# Reading a Nanobody Interface on RipA: Which Side Chains Suit This Surface?

The target is RipA, an HTH-type transcriptional regulator from Actinomycetes, and the binder is a nanobody. This document reports computed structures and predicted binding effects; nothing in it was measured.

Target sequence: MVVPLEAGVDVSAHNHPQHQLTWAPTGLLTMGVGNFRWVVQRSRALWIPGGVDHAVFPNSSVSMVSLYFEPDDCPLRWDAPTVIDATGLVGPLLSHLVTIGADAEDHRARVTAVLWDLMKPMSVATIPTILPTDSLARRVALAIKKDPADPRDLEDWGREVGASPRTLSRRFRAETGVSFASWRTYERLNAALPMLGMGEPISRVARAVGYGTASAFITAFRREIGTTPASYFGGSGAQSRFTRTPGTPPPGGD

Starting binder: QVQLQESGGGLVQAGGSLRLSCAASGYTSNFFLMGWYRQAPGKEREFVAAIFSDGFALYADSVKGRFTISRDNAKNTVYLQMNSLKPEDTAVYYCAAYNLRRNAFAYWGQGTQVTVSS

Predicted structure:
Amino acid sequence: MVVPLEAGVDVSAHNHPQHQLTWAPTGLLTMGVGNFRWVVQRSRALWIPGGVDHAVFPNSSVSMVSLYFEPDDCPLRWDAPTVIDATGLVGPLLSHLVTIGADAEDHRARVTAVLWDLMKPMSVATIPTILPTDSLARRVALAIKKDPADPRDLEDWGREVGASPRTLSRRFRAETGVSFASWRTYERLNAALPMLGMGEPISRVARAVGYGTASAFITAFRREIGTTPASYFGGSGAQSRFTRTPGTPPPGGD
Amino acid sequence: QVQLQESGGGLVQAGGSLRLSCAASGYTSNFFLMGWYRQAPGKEREFVAAIFSDGFALYADSVKGRFTISRDNAKNTVYLQMNSLKPEDTAVYYCAAYNLRRNAFAYWGQGTQVTVSS
């Protein structure tokens, strides 16, 4: 199925028993699954196991390609969201499947079998951001998600929402597992990913997500993601605590 | 043998409304996904709307807020309520049903003409 979407016209979270493969041959979108986000574009598709809630956030005008598979008819046993390298033959085969007629059943079955052989999972860093449940901390978090470049510190936010900085700091740490400063860094880096995927200049991306210099942004991005902003979509084997092992649940405890 | 039959097309003035219906026969269970496509003269068939068996709906941006897709699983019927119609909506509207094993809309109706006069 191919669905044309415009930037900012989101598709709300839903699920179904079928596995889903989502790809964007033109444009770029972000897939949301729980607290995690994945960028989908011409070089990267996303596998979503059956029964997993997912939402769509178009970052540009896109043609969203979706394929659906019954679990009983699918040889893949991936039980978590999995990024697929759509370069090489995979992208062209996905494009071919959406253009050939439904009556070509044997041809479609052969193309699908080749896709099963060629679909290779990628290890991709994705930073989870947990939204606070406290009403005041949640207001702060939602405002930062709307404008990642917002420079307000906890003292400023305390005045804005009517709470002490100490109270906000404690709530953020208790409810998200990280400090406010780390949480904001993670949110800024997550907001940068679709901009980088669209090919925006690194200096513009850095300013748009609240860094004073490209150098400061690159340093933070490399520290947390494990690769440079320039090479993130190249699929290089970066080391990060957020790098996902393909097809398995995230490491949360050994 | 699956058969889809559209109805409810016709001539309408700009700003008017129409309701399309599509009845499916020759299938023993609900389709996972049903939808509407349209084709204007000299143009390729384009996506309009689709609806999952649980009622979750997707729309092309050109029709979002004006068109509403719905389904009645007991009658195996899909509907398209078209409001605030524009001359640009003039097309043949096709009902389609999805085949999961083929990963495609494999079943198509004959189409119903919608003409919006200015």

Numbering runs sequentially along each chain, not by an antibody scheme.

The site poses a mixed chemical problem. The target offers greasy and aromatic surface (Met1, Val3, Pro4, Val11, Tyr68), charged side chains (Glu6, Glu105, Arg108) and loop backbone open to hydrogen bonds. A binder must cover the first, pair with the second and satisfy the third. In the starting model, the binder's Phe32, Phe52, Tyr98 and Leu100 gather around the target's Tyr68, while its Arg102 pairs with acidic residues. Each trial below modifies the parent, meaning the best design so far.

## Trial 1: F56Y

Could I trouble you to assess whether F56Y, in CDR2, turns the starting design into a better or a worse binder?

Prediction: A worse binder. Phe56 rests against the target's Val11 and His14. Tyr56 keeps both contacts, adds Ser12, and its side chain hydrogen-bonds to the backbone of Ser12. Elsewhere, the binder's Arg101 loses its salt bridge with the target's Asp73, and CDR3 contacts with Glu105 and Arg108 thin out. Perhaps the added hydroxyl sits poorly on this largely greasy patch. The parent is unchanged.

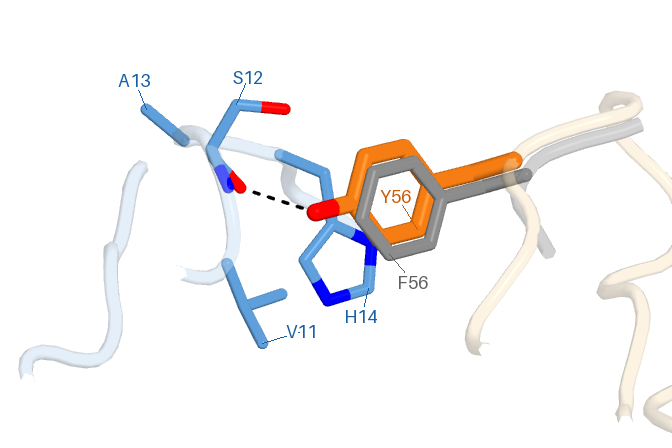
F56Y beside the target's Val11, Ser12, Ala13 and His14, with the old side chain gray, the new one orange and target residues blue. The close-ups each come from a single predicted structure, whose polar contacts are dashed; the text follows the consensus of the predictions, so the two can differ.

## Trial 2: A104V

True or false: compared with the parent, A104V in CDR3 changes binding to the target very little.

Prediction: True. Ala104 touches the target's Ala102; Val104 keeps that contact and also reaches Arg108. The slightly larger side chain covers a little more surface, but apparently too little to shift the predicted ranking. The starting design remains the parent.

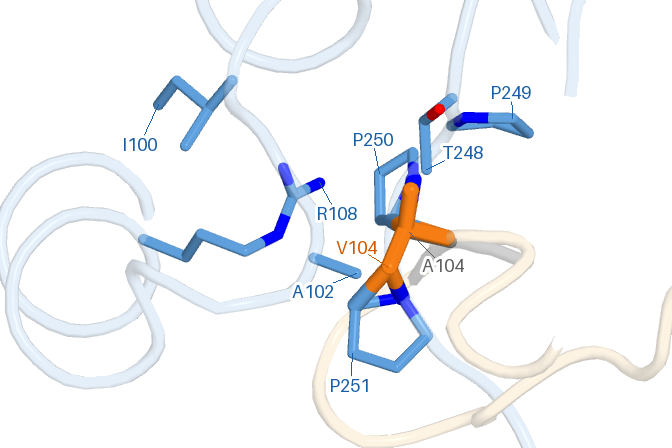
A104V near the target's Ala102 and Arg108, with Ile100 and the Thr248 to Pro251 stretch also drawn.

## Trial 3: D54N

How would D54N, in CDR2, change the binder's engagement with the target?

Prediction: It strengthens engagement. Asp54 makes only marginal contact with the target's Asn15, whereas the side chain of Asn54 hydrogen-bonds to that residue's backbone. The binder's Arg101 loses its salt bridge with Asp73, yet the design still ranks better. A neutral amide may simply suit this loop better than a negative charge. Asn54 is carried forward in the new parent.

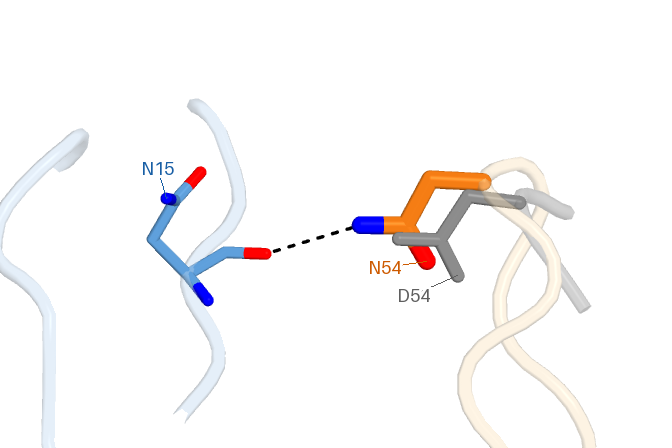
D54N beside the target's Asn15.

## Trial 4: R102P

Is the R102P variant, altered in CDR3, worth synthesizing if the goal is tighter binding?

Prediction: No, it probably binds much worse. In the parent, Arg102 forms a salt bridge with the target's Glu105, its side chain hydrogen-bonds to the backbone of Ala102, and its own backbone hydrogen-bonds to Arg108. With Pro102 the model finds no reliable placement, so no new contacts can be read. Proline's rigid ring may disturb the loop. The parent stays the D54N design.

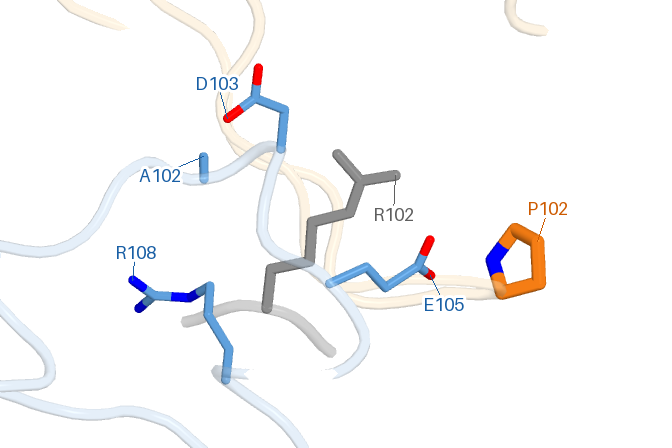
R102P laid onto the earlier design's pose, with the target's Ala102, Asp103, Glu105 and Arg108.

## Trial 5: Y98S

Assess whether the Y98S variant, altered in CDR3, is likely to gain or lose affinity for the target.

Prediction: Likely to lose a great deal of affinity. Tyr98 lies against the target's Tyr68, one aromatic ring near another. Ser98 is small and has no ring to offer, which may explain why the modelled interface becomes too uncertain to interpret. The parent is kept.

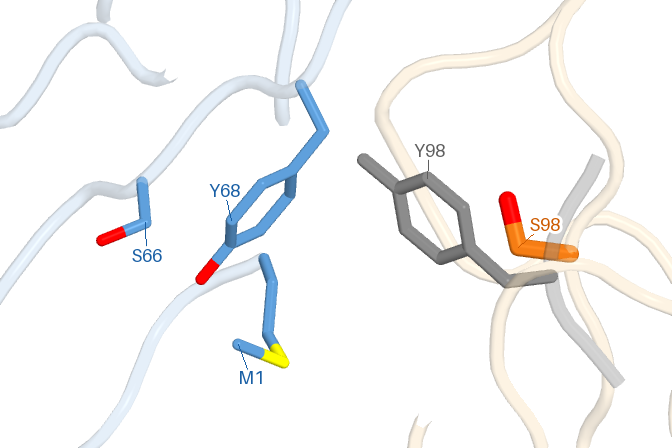
Y98S with the target's Met1, Ser66 and Tyr68.

## Trial 6: F32L with N103Q

Could I trouble you to assess whether F32L in CDR1 and N103Q in CDR3, made together, give a better or a worse binder?

Prediction: A far worse binder. Phe32 covers the target's His16, Gln18 and Tyr68. Asn103 touches Leu67 and Tyr68, its side chain hydrogen-bonds to the backbone of Tyr68, and its own backbone hydrogen-bonds to Arg108. Neither replacement is placed dependably. One substitution removes a ring and the other lengthens an amide, but the pair cannot show which matters more. Neither is carried forward.

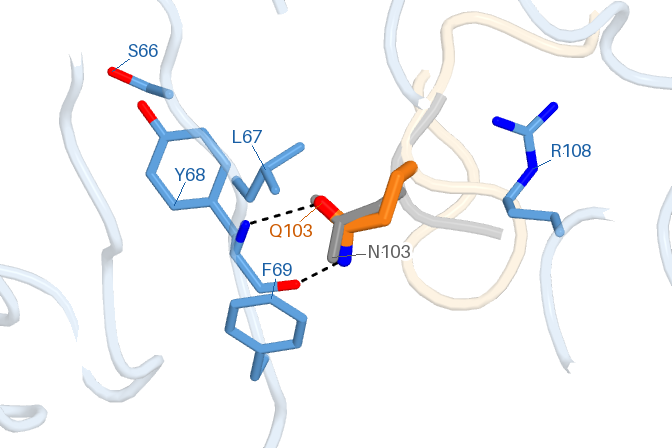
N103Q with the target's Ser66, Leu67, Tyr68, Phe69 and Arg108.

## Trial 7: F105I

True or false: compared with the parent, F105I in CDR3 changes binding to the target very little.

Prediction: False; binding deteriorates sharply. Phe105 meets the target's Met1 at the edge of the site. Isoleucine is also hydrophobic, but it is smaller and lacks the flat ring, so it may cover Met1 less well. The model gives no trustworthy pose to confirm this. The parent stands.

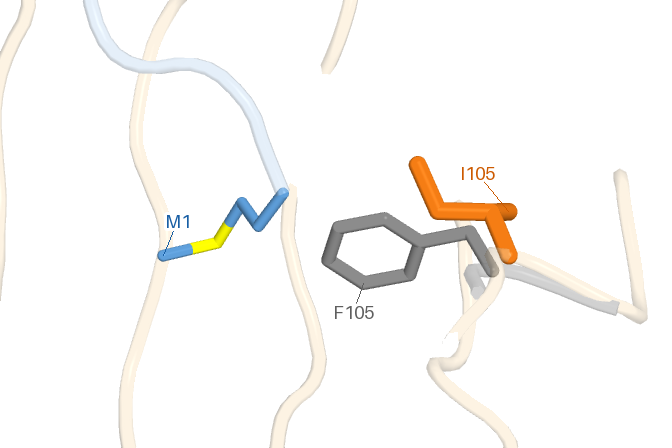
F105I beside the target's Met1.

## Trial 8: F56Y, with Asn54 in place

How would F56Y change the binder's engagement with the target now that the parent carries Asn54?

Prediction: It weakens engagement severely. Phe56 still contacts the target's Val11 and His14 in the parent, but Tyr56 has no dependable placement here. As before, the extra polar group may be a poor match for this patch. The substitution is again left out.

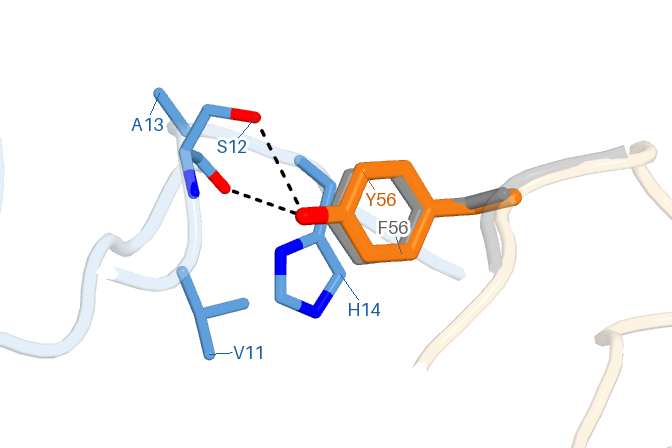
F56Y on the newer parent, with the target's Val11, Ser12, Ala13 and His14.

## Trial 9: L33Y

Is the L33Y variant, altered in CDR1, worth synthesizing if the goal is tighter binding?

Prediction: No, it probably binds much worse. Leu33 sits against the target's Met1, a compact hydrophobic pairing. Tyrosine is bulkier and more polar, and may not fit the same space; the modelled pose is too unsure to say more. The parent keeps Leu33.

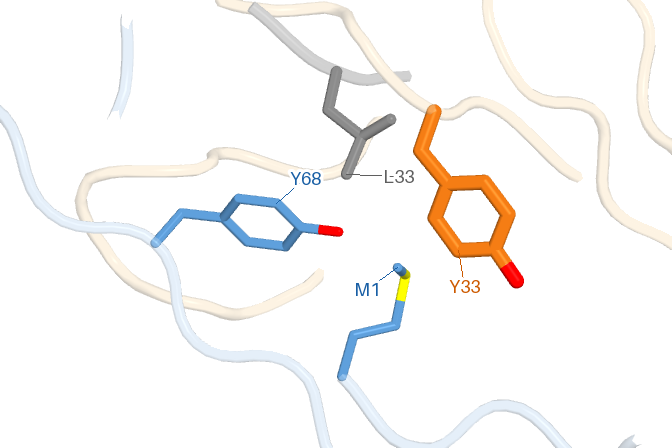
L33Y with the target's Met1 and Tyr68.

## Trial 10: F56Y with A104V

Assess whether the variant combining F56Y in CDR2 and A104V in CDR3 is likely to gain or lose affinity for the target.

Prediction: Likely to lose a great deal of affinity. Tyr56 retains Val11 and His14, and its side chain hydrogen-bonds to the backbone of the target's Ser12. Val104 swaps Ala102 for Arg108, and Asn103 loses its backbone hydrogen bond to Arg108. These modest changes do not explain so large a predicted drop, and the pair alone cannot assign blame. The parent is unchanged.

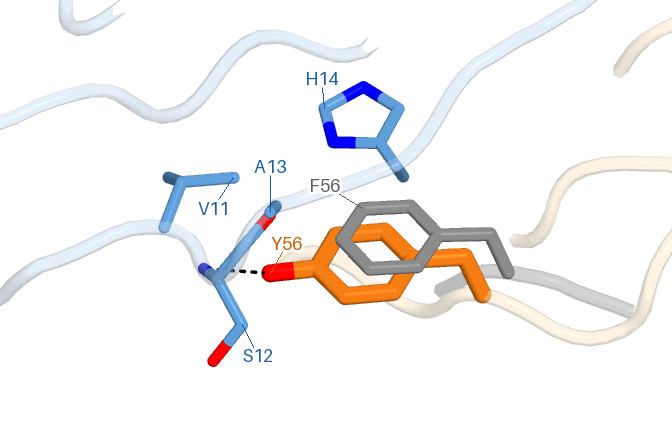
F56Y from the paired variant, with the target's Val11, Ser12, Ala13 and His14.

## Trial 11: R102H

Could I trouble you to assess whether R102H, in CDR3, turns the parent into a better or a worse binder?

Prediction: A worse binder. His102 still touches the target's Glu105, adds Arg108, and keeps the backbone hydrogen bond to Arg108. It loses arginine's salt bridge with Glu105 and the side-chain hydrogen bond to the backbone of Ala102; the binder's Ala104 also leaves Ala102. A likely reason is that no other binder residue takes over the pairing with Glu105. Arg102 stays in the parent.

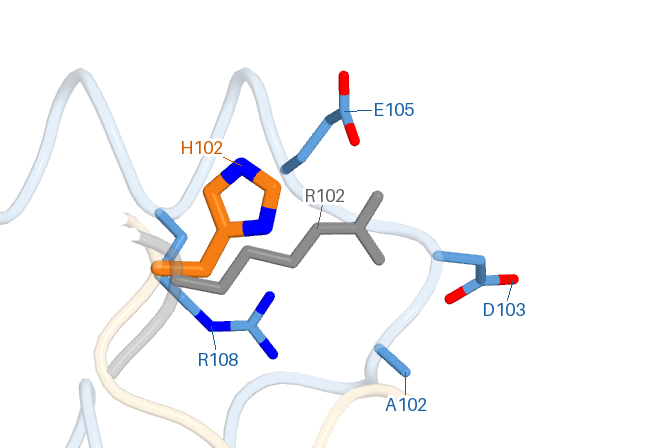
R102H with the target's Ala102, Asp103, Glu105 and Arg108.

## Trial 12: L100W

True or false: compared with the parent, L100W in CDR3 changes binding to the target very little.

Prediction: False; binding deteriorates sharply. Leu100 nestles among the target's Gln18, Tyr68 and Glu70. Tryptophan is hydrophobic too, but much larger, and may be too big for this spot. Its position is not modelled reliably. The parent retains Leu100.

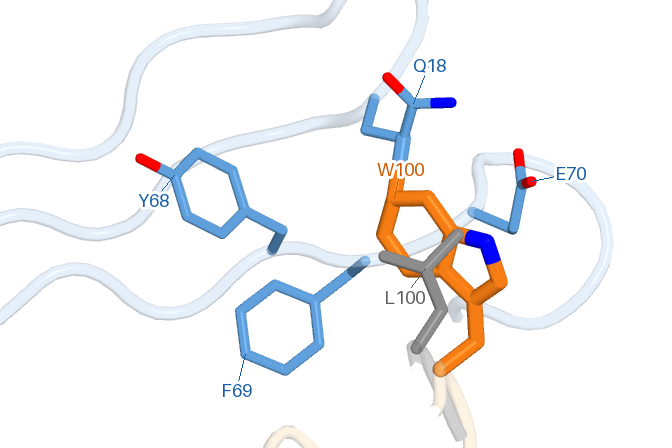
L100W with the target's Gln18, Tyr68, Phe69 and Glu70.

## Trial 13: F52V

How would F52V, in CDR2, change the binder's engagement with the target?

Prediction: It weakens engagement severely. Phe52 lies against the target's His16 and Tyr68, both aromatic. Valine is smaller and has no ring, so it probably leaves them less covered, though the model offers no clear pose. The parent keeps Phe52.

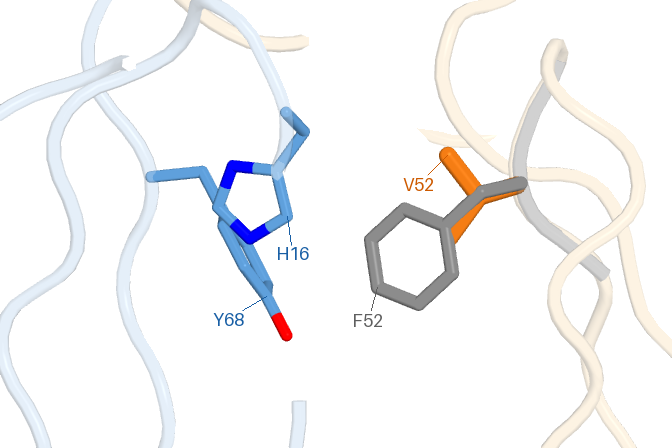
F52V with the target's His16 and Tyr68.

## Trial 14: A104V, with Asn54 in place

Is the A104V variant of the current parent worth synthesizing if the goal is tighter binding?

Prediction: Yes, likely worth it. Val104 touches the target's Ala102 and Arg108, where Ala104 reached only Ala102, and the binder's Arg101 regains its salt bridge with Asp73. The gain may come from added hydrophobic cover plus that charge pairing. Why the same substitution was neutral on the starting design is not clear from the contacts. Val104 joins Asn54 in the new parent.

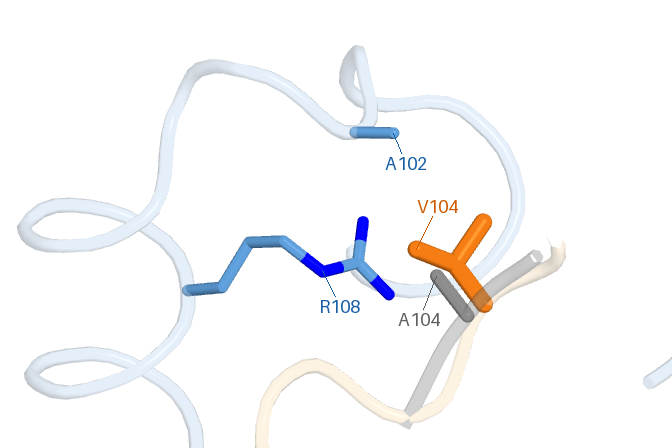
A104V on the newer parent, with the target's Ala102 and Arg108.

## Trial 15: N30T with R102L

Assess whether the variant combining N30T in CDR1 and R102L in CDR3 is likely to gain or lose affinity for the target.

Prediction: Likely to gain affinity. Residue 30 has no lasting target contact before or after. Leu102 gives up arginine's salt bridge with Glu105 and its side-chain hydrogen bond to the backbone of Ala102, but still touches Glu105 and keeps the backbone hydrogen bond to Arg108. The binder's Arg101 turns from Asp73 to Glu105, which may preserve the key charge pairing. The two substitutions are not separated, so neither earns sole credit. Both enter the new parent.

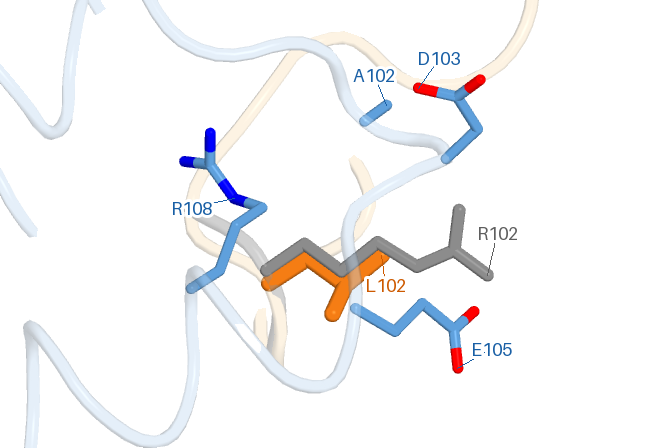
R102L with the target's Ala102, Asp103, Glu105 and Arg108.

## Trial 16: N103S

Could I trouble you to assess whether N103S, in CDR3, turns the parent into a better or a worse binder?

Prediction: A worse binder. Ser103 keeps the side-chain hydrogen bond to the backbone of the target's Tyr68 and the backbone hydrogen bond to Arg108, but loses contact with Leu67 and Tyr68. Phe32 gains His16, evidently not enough to compensate. Serine's smaller size probably leaves surface uncovered. The parent keeps Asn103.

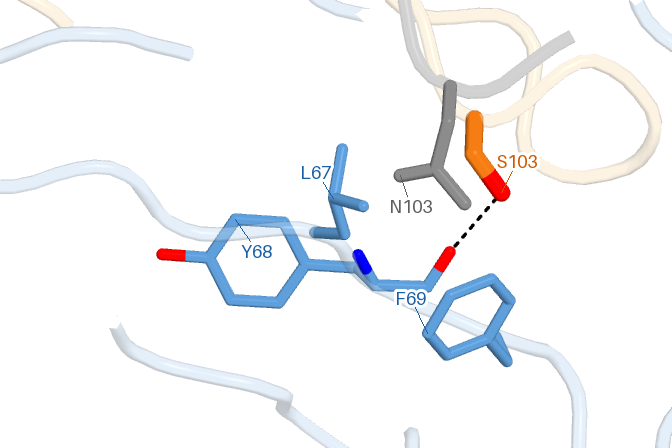
N103S with the target's Leu67, Tyr68 and Phe69.

## The best design

The best design is the parent from Trial 15, carrying N30T, D54N, R102L and A104V. It is predicted to bind far better than the starting design.

Final binder: QVQLQESGGGLVQAGGSLRLSCAASGYTSTFFLMGWYRQAPGKEREFVAAIFSNGFALYADSVKGRFTISRDNAKNTVYLQMNSLKPEDTAVYYCAAYNLRLNVFAYWGQGTQVTVSS

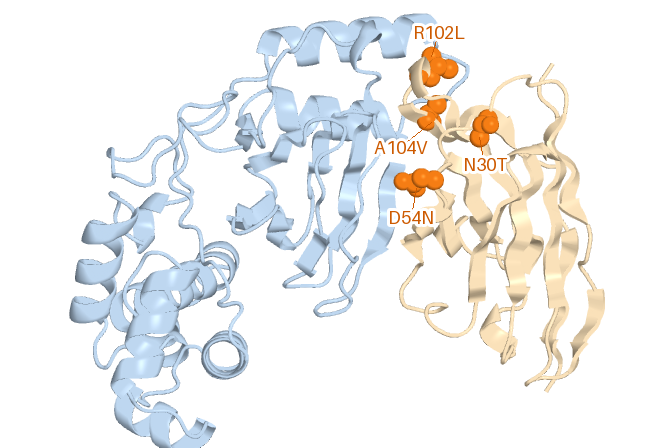
The whole final complex, with the target pale blue, the binder pale orange and the side chains that differ from the start as orange spheres.

## What this target wants from a binder

The predictions favor an aromatic cluster over the target's Tyr68: Phe52 and Tyr98 each fare badly when replaced by a small side chain without a ring. Phe32 probably belongs to this group, though it was only tested alongside N103Q. Leu100 completes the cluster, and tryptophan looks too large there. Around Met1, the predictions favor Leu33 and Phe105 as they are.

At position 56, phenylalanine is preferred to tyrosine in every trial, even when tyrosine gains a hydrogen bond. At 54, a neutral asparagine that can bond to the Asn15 backbone beats aspartate. Asn103 seems to need both its hydrogen bonds and its contact with Leu67 and Tyr68; serine keeps only the former.

Near Glu105, a positive charge appears useful, but it need not come from residue 102: leucine is tolerated there when Arg101 makes the salt bridge, whereas proline and histidine fare worse. Valine at 104 helps or is neutral, except when paired with F56Y. What N30T contributes remains open.

The predictions advise against shrinking the aromatic residues, adding polarity at position 56, or leaving Glu105 without a charged partner.